Changing a minibinder against an Imm-5-like domain-containing protein

Target sequence: MRDIRFVAEHRGGLLKKEDHCLLMNWACDCAEHVFPLYGDIKDLRVKKAISAGRDWAEGIAPVGDAIKAAREVHSAAGESTDSLFAVIARSAGHAAATAHMADHCVGAAGYALKAVRIAGKAVDEERKWQDDKLSLKVRELVLSAREMKRI

Starting binder, 94 residues: FFFFYILIKLKKKTKKKARKKIKRAKKKGGDPEELEAFEEEVEDLADDFEFEIEELDDRMAVAEASGDKKKMKKLLKKFKRAIKRFIRKIRRIL

Backbone model:
Amino acid sequence: MRDIRFVAEHRGGLLKKEDHCLLMNWACDCAEHVFPLYGDIKDLRVKKAISAGRDWAEGIAPVGDAIKAAREVHSAAGESTDSLFAVIARSAGHAAATAHMADHCVGAAGYALKAVRIAGKAVDEERKWQDDKLSLKVRELVLSAREMKRI
Amino acid sequence: FFFFYILIKLKKKTKKKARKKIKRAKKKGGDPEELEAFEEEVEDLADDFEFEIEELDDRMAVAEASGDKKKMKKLLKKFKRAIKRFIRKIRRIL
């Protein structure tokens, strides 16, 4: 059963639009933060997922654009034989998918931690960075969800 | 509704099979790092599958509400392809 705290009010949940947008921007922050681990990302679908998600949060693009971008970057992950790229692409896809269902933001953060582990970097330091980036308005919500999922 | 129910059943069945394989491998002295990588691969595949089904379910609900039977038929084909891809990928690693 999906956590009703991450379900938008117009779908019958508890999540206010303002907080939903904060979760989107946080998810995009988490995904983008690990892009440098790969270096030069040539597949444009990765950056397009982030821009679609942020544009949705600003109210200048519809949710459908973010959903399409998320689908396309997940396709890029499935096409790749590079495990670091695939995990980074999945993080970006979950970030954009946050526009659809907000609990995807936790998935974006989780895949970003996986990228850090694959790259041999300090996962606990990245998790602290992610938590410190949370707006105070949504911090308890996200931290409790991360605790339940152990990510 | 229909896509989501099938999603739940397939994920549960797949995770149960993966846990059984991991438990058996641990009794035979399997490498902990390899077993963890296997478990993560199963979780990644299940996550990809859930991602596709959520999107298709929403598109099907829209098509149904508008009475667009041609779109519903196309979406059902996409759903069947997603299931086949998931099963094929899981069979390669289980």

The site on this Imm-5-like domain-containing protein is mostly helical, with arginines, lysines and histidines around nonpolar residues such as I67 and A97. The binder initially meets it with its second helix. Nothing here was measured: all structures and binding effects are computed predictions. Every change is made in the binder, and each design is built from and compared with the best design so far.

Binder E40 forms a salt bridge with target R117, F51 rests against target A70, H74, G93, A97 and H104, and E54 pairs with target R2 and hydrogen-bonds to H104. Is predicted binding lower or higher after E40D, F51V and E54Q? Much lower, and the binder cannot be placed reliably. Valine may leave the phenylalanine's space underfilled, though either acid change could also contribute.

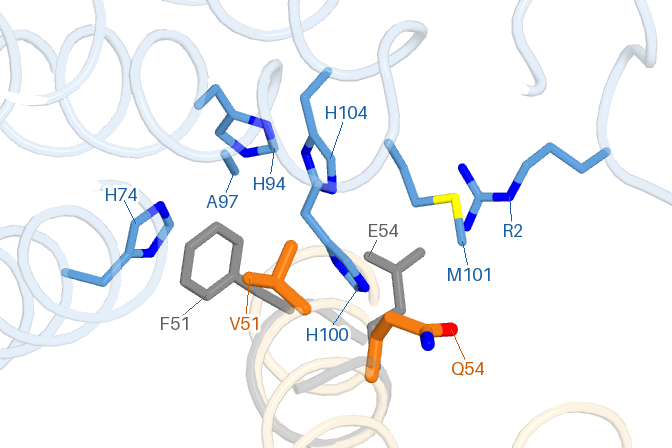
F51V and E54Q laid onto the earlier pose, with old side chains gray, new ones orange, and target residues including R2, H74, A97 and H104 blue. These views use one predicted model apiece and draw its polar contacts as dashes; some don't hold up in repeat predictions, and the text doesn't count them.

Binder E55 lies against target I67 and R71, forming a salt bridge with the arginine. Would you expect E55K to destabilise the complex? Yes, it is likely destabilised, and its arrangement becomes uncertain. Lysine probably replaces attraction to R71 with repulsion.

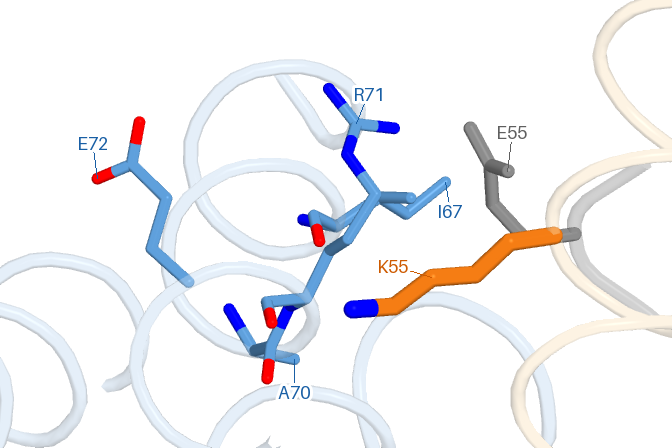
E55K laid onto the earlier pose, beside target I67 and R71.

Binder D47 hydrogen-bonds to target H94 and Y111, D48 engages target H74 and R90, and R59 sits near the like-charged target R71. What is the likely effect of D47T, D48I and R59D? Likely no real change in binding. T47 and I48 lean on H74, while D59 finds no lasting partner. The binder shifts, losing links to target Y111, K114 and R117 but bringing its F4 against target H100 and M101. Gains and losses may cancel.

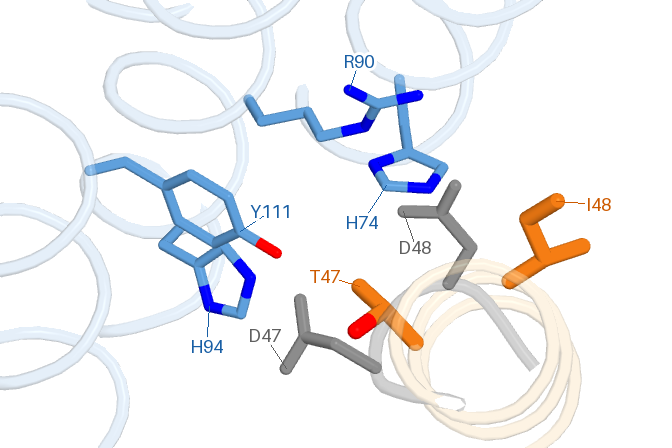
D47T and D48I with target H74, R90, H94 and Y111.

Binder F51 still lies by target A97, E54 by target R2 and H104, and R59 by target R71. Is the F51E, E54H, R59E variant predicted to be a stronger binder? No, far weaker, with no dependable placement. Putting a charge into the partly nonpolar space at 51 is a plausible cause, but it is not tested alone.

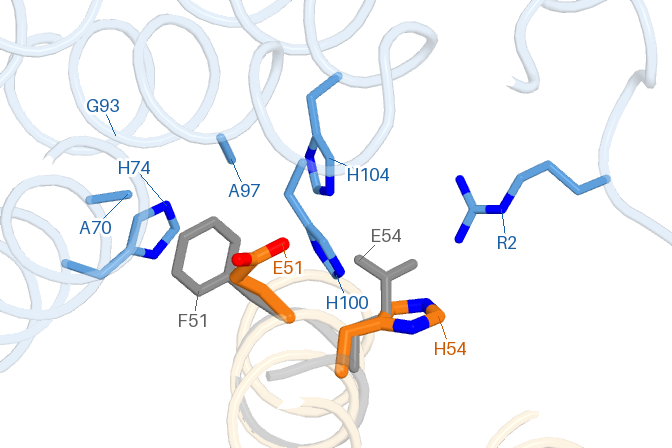
F51E and E54H laid onto the earlier pose, among target R2, A70, H74, A97 and H104.

Binder D48 hydrogen-bonds to target H74 and forms a salt bridge with target R90. Does D48N help or harm predicted binding? It helps, and is carried forward. N48 keeps the hydrogen bond without the salt bridge. Binder F4 settles against target H100 and M101, and binder D47 against H74, while earlier links from binder E40 and D44 to target R117, Y111 and K114 go. A neutral amide may let the helix seat better, although the contacts alone do not explain the gain.

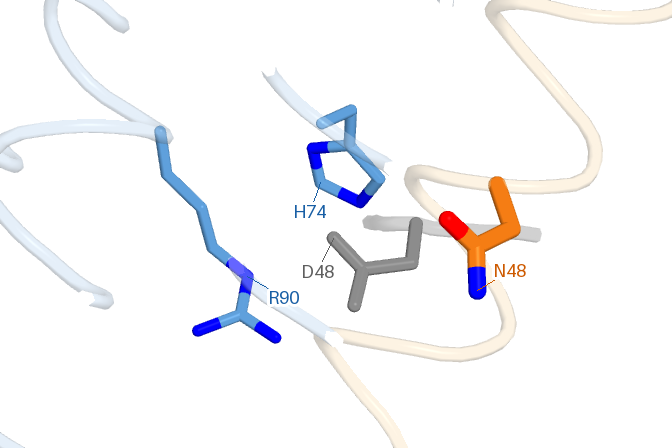
D48N with target H74 and R90.

In the best design so far, I8 on the binder's first helix touches target M1 and R2, and F51 contacts target R71, H74, H94, A97 and H104. Is predicted binding lower or higher after I8E and F51M? Neither; essentially the same, so they are not kept. E8 pairs with R2, and M51 retains most of the ring's neighbours, suggesting that a flexible nonpolar chain can fill this space. Binder D47 gains a salt bridge with target R90, but binder N48 and E50 lose hydrogen bonds.

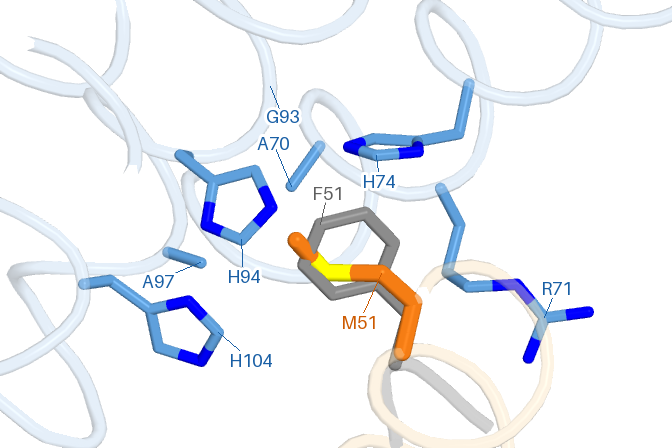
F51M among target R71, H74, H94, A97 and H104.

Binder K15 has no regular partner, E40 only grazes target K114, and E55 lies along target I67 and R71, pairing with the latter. Would you expect K15R, E40D and E55Y to destabilise the complex? No, it is likely stabilised, and all three are kept. R15 remains unengaged, D40 forms a salt bridge with K114, and Y55 covers I67, K68 and R71. The ring may repay the lost charge pair by covering those long side chains, but its share cannot be separated from that of D40.

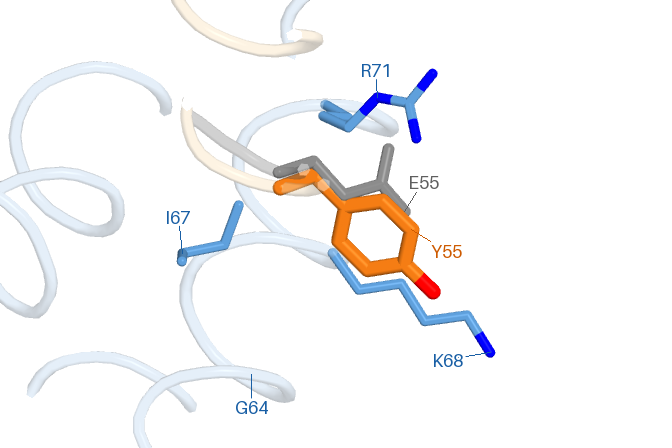
E55Y with target I67, K68 and R71.

Binder D44 now hydrogen-bonds to target H74 and pairs with R90, while F51 contacts target H74, G93, H94, A97 and H104. What is the likely effect of D44G and F51M? Likely a large gain in binding, and both are carried forward. G44 hardly reaches R90, and M51 nestles against R71, H74 and A97. Binder N48 now hydrogen-bonds to R90, E52 pairs with target R71, and D47 rests on target Y111. Glycine usually costs helix stability, but here it may make room for a better fit. F51M brought no gain alongside I8E, so D44G or the combination may be responsible.

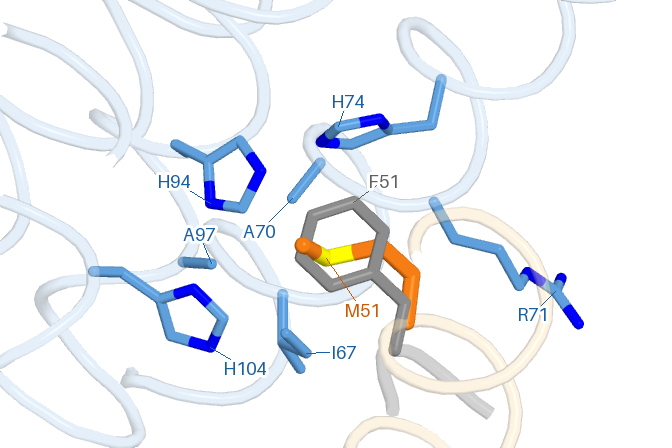
F51M among target I67, R71, H74 and A97.

Binder D57 forms a salt bridge with target R11 and both touches and hydrogen-bonds to target H100. Is the D57A variant predicted to be a stronger binder? No, far weaker. Alanine holds neither partner, and binder E54 loses its contact with target I67 and rearranges against H100. This lone change suggests that the aspartate anchors this end of the helix.

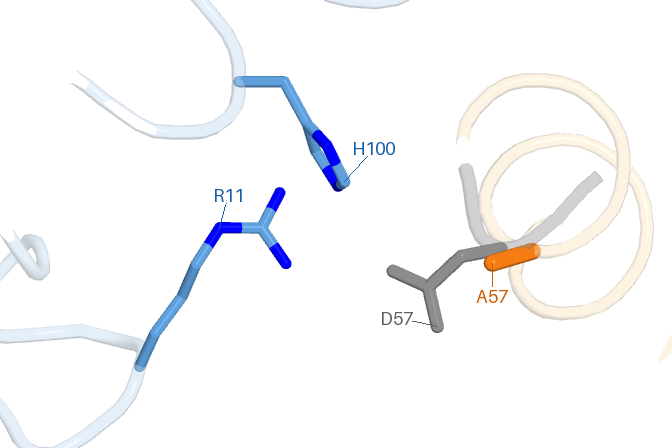
D57A with target R11 and H100.

Binder L7 makes no consistent contact, while D47 sits among target H74, R90, H94 and Y111, hydrogen-bonding to the last two. Do L7K and D47E help or harm predicted binding? They harm it greatly. K7 brings a positive charge near target R2. E47 keeps the hydrogen bonds but fits less closely against the histidines. Repulsion from R2 is a plausible cause, though this design cannot separate the two changes.

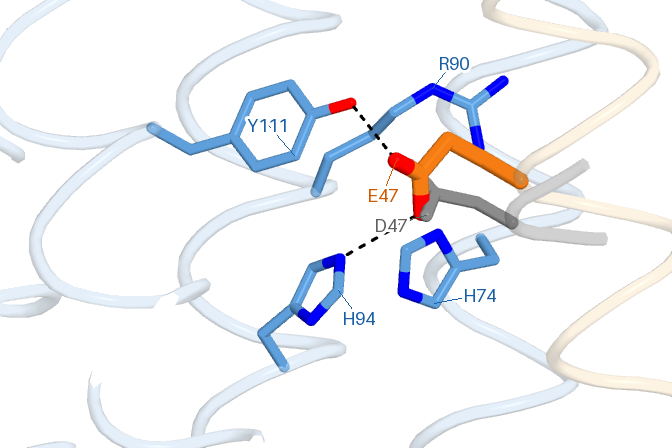
D47E with target H74, R90, H94 and Y111.

Binder I8 brushes target M1, and K12 is unengaged. Binder E54 pairs with target R2, touches I67, and hydrogen-bonds to H104 and, through a backbone bond, to H100. Is predicted binding lower or higher after I8E, K12E and E54V? Neither; about the same, and they are set aside. V54 keeps only nonpolar contact with I67 and H100, E12 stays free, and binder D57 loses its polar links to target R11 and H100. New bonds from E8 to R2 and from binder E50 to H104 may compensate.

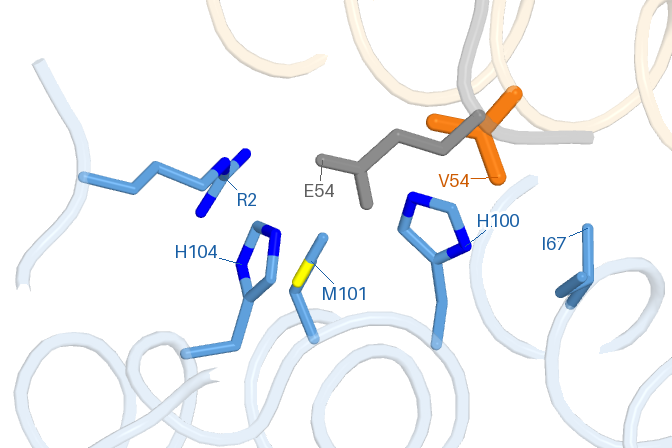
E54V with target R2, I67, H100 and H104.

Binder E43 skims target Y111, E50 pairs with target R2 and rests against H104, and R59 just reaches target G64. Would you expect E43Q, E50H and R59H to destabilise the complex? Yes, it is likely destabilised a great deal. Q43 still skims Y111, H59 loses touch, and H50 trades the salt bridge for a hydrogen bond. Binder E54 also slips off target I67. Losing the negative charge beside R2 may matter most, but that is not isolated.

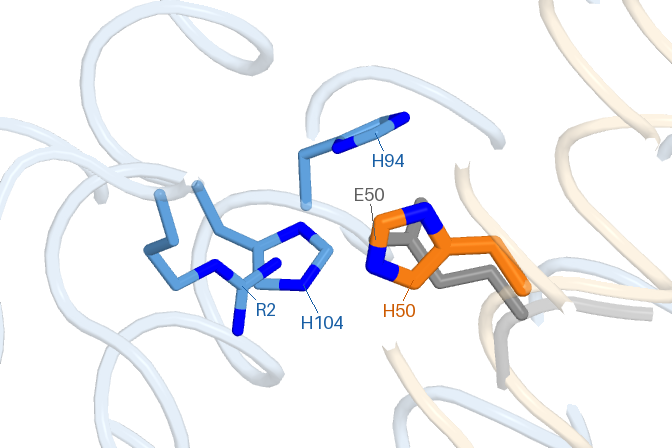
E50H with target R2, H94 and H104.

Binder D40 pairs with target K114, E54 engages target R2, I67, H100 and H104, and Y55 covers target I67, K68 and R71. What is the likely effect of D40E, E54T and Y55W? Likely a large loss in binding. E40 misses K114, T54 retains only contact with I67 and H100, and W55 has the same neighbours as tyrosine. Valine gave up the same bonds at 54 without an overall loss, so the cause may be the missing K114 bridge, the bulkier ring, or the lack of a compensating acid near R2.

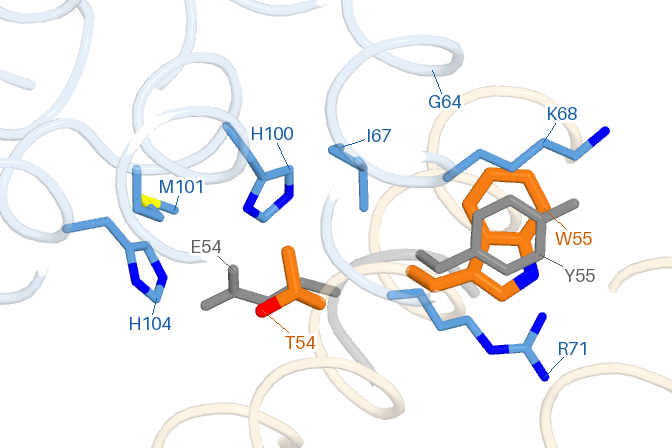
E54T and Y55W with target I67, K68, R71, H100 and H104.

Binder L10 has no stable partner, D47 bonds to target H94 and Y111, and E54 bonds to target R2, H100 and H104. Is the L10I, D47E, E54V variant predicted to be a stronger binder? No, equivalent, so it is not kept. I10 stays unengaged, E47 keeps its hydrogen bonds and adds a salt bridge with target R90, and V54 touches I67 and H100. Binder D57 loses its bridge to target R11. Glutamate seems tolerable at 47, pointing toward L7K in the earlier loss, and the acid at 54 appears replaceable even without E8.

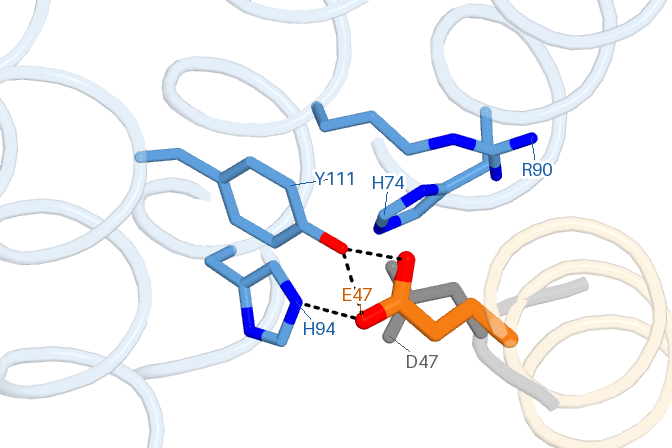
D47E with target H74, R90, H94 and Y111.

Binder F4 lies against target H100 and M101, N48 hydrogen-bonds to target R90, and E52 pairs with target R71. Do F4R, N48A and E52A help or harm predicted binding? They harm it greatly. R4 still touches M101 but leaves H100 and approaches the like-charged target R2, while the alanines only graze H74 and R71. Repulsion and the lost polar bonds could each contribute.

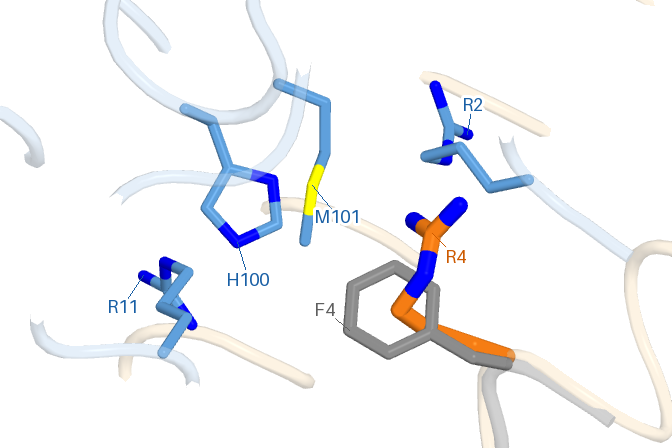
F4R with target R2, R11, H100 and M101.

The best design overall carries K15R, E40D, D44G, D48N, F51M and E55Y. It is predicted to bind far better than the start, with a confidently modelled interface.

Final sequence: FFFFYILIKLKKKTRKKARKKIKRAKKKGGDPEELEAFEDEVEGLADNFEMEIEYLDDRMAVAEASGDKKKMKKLLKKFKRAIKRFIRKIRRIL

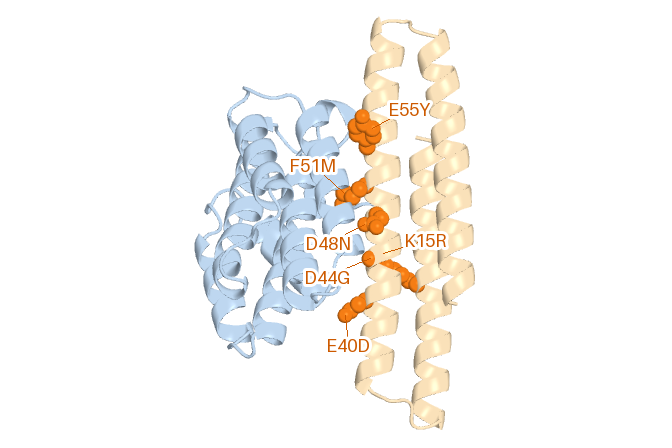
The final complex, with the target pale blue, the binder pale orange, and side chains that differ from the start as orange spheres.

For this target, the predictions favor a helix with well-placed acids around a nonpolar centre. The clearest case is binder D57 facing target R11 and H100. Evidence from combined changes also supports binder D40 by target K114, E50 by R2, and E52 by R71. Binder 47 takes either acid against target H94 and Y111, and 54 accepts glutamate or, in the combinations tried, valine. More acid is not always better: near target H74 and R90, the predictions favor asparagine at 48 and, together with M51, glycine at 44.

For packing, they favor methionine or phenylalanine at binder 51 against target H74 and A97, tyrosine at 55 over target I67, K68 and R71, and phenylalanine at 4 against target H100 and M101. They argue against lysine at 55 and alanine at 57 and, less directly, against small or charged side chains at 51 and positive charges at 4 or 7 near target R2.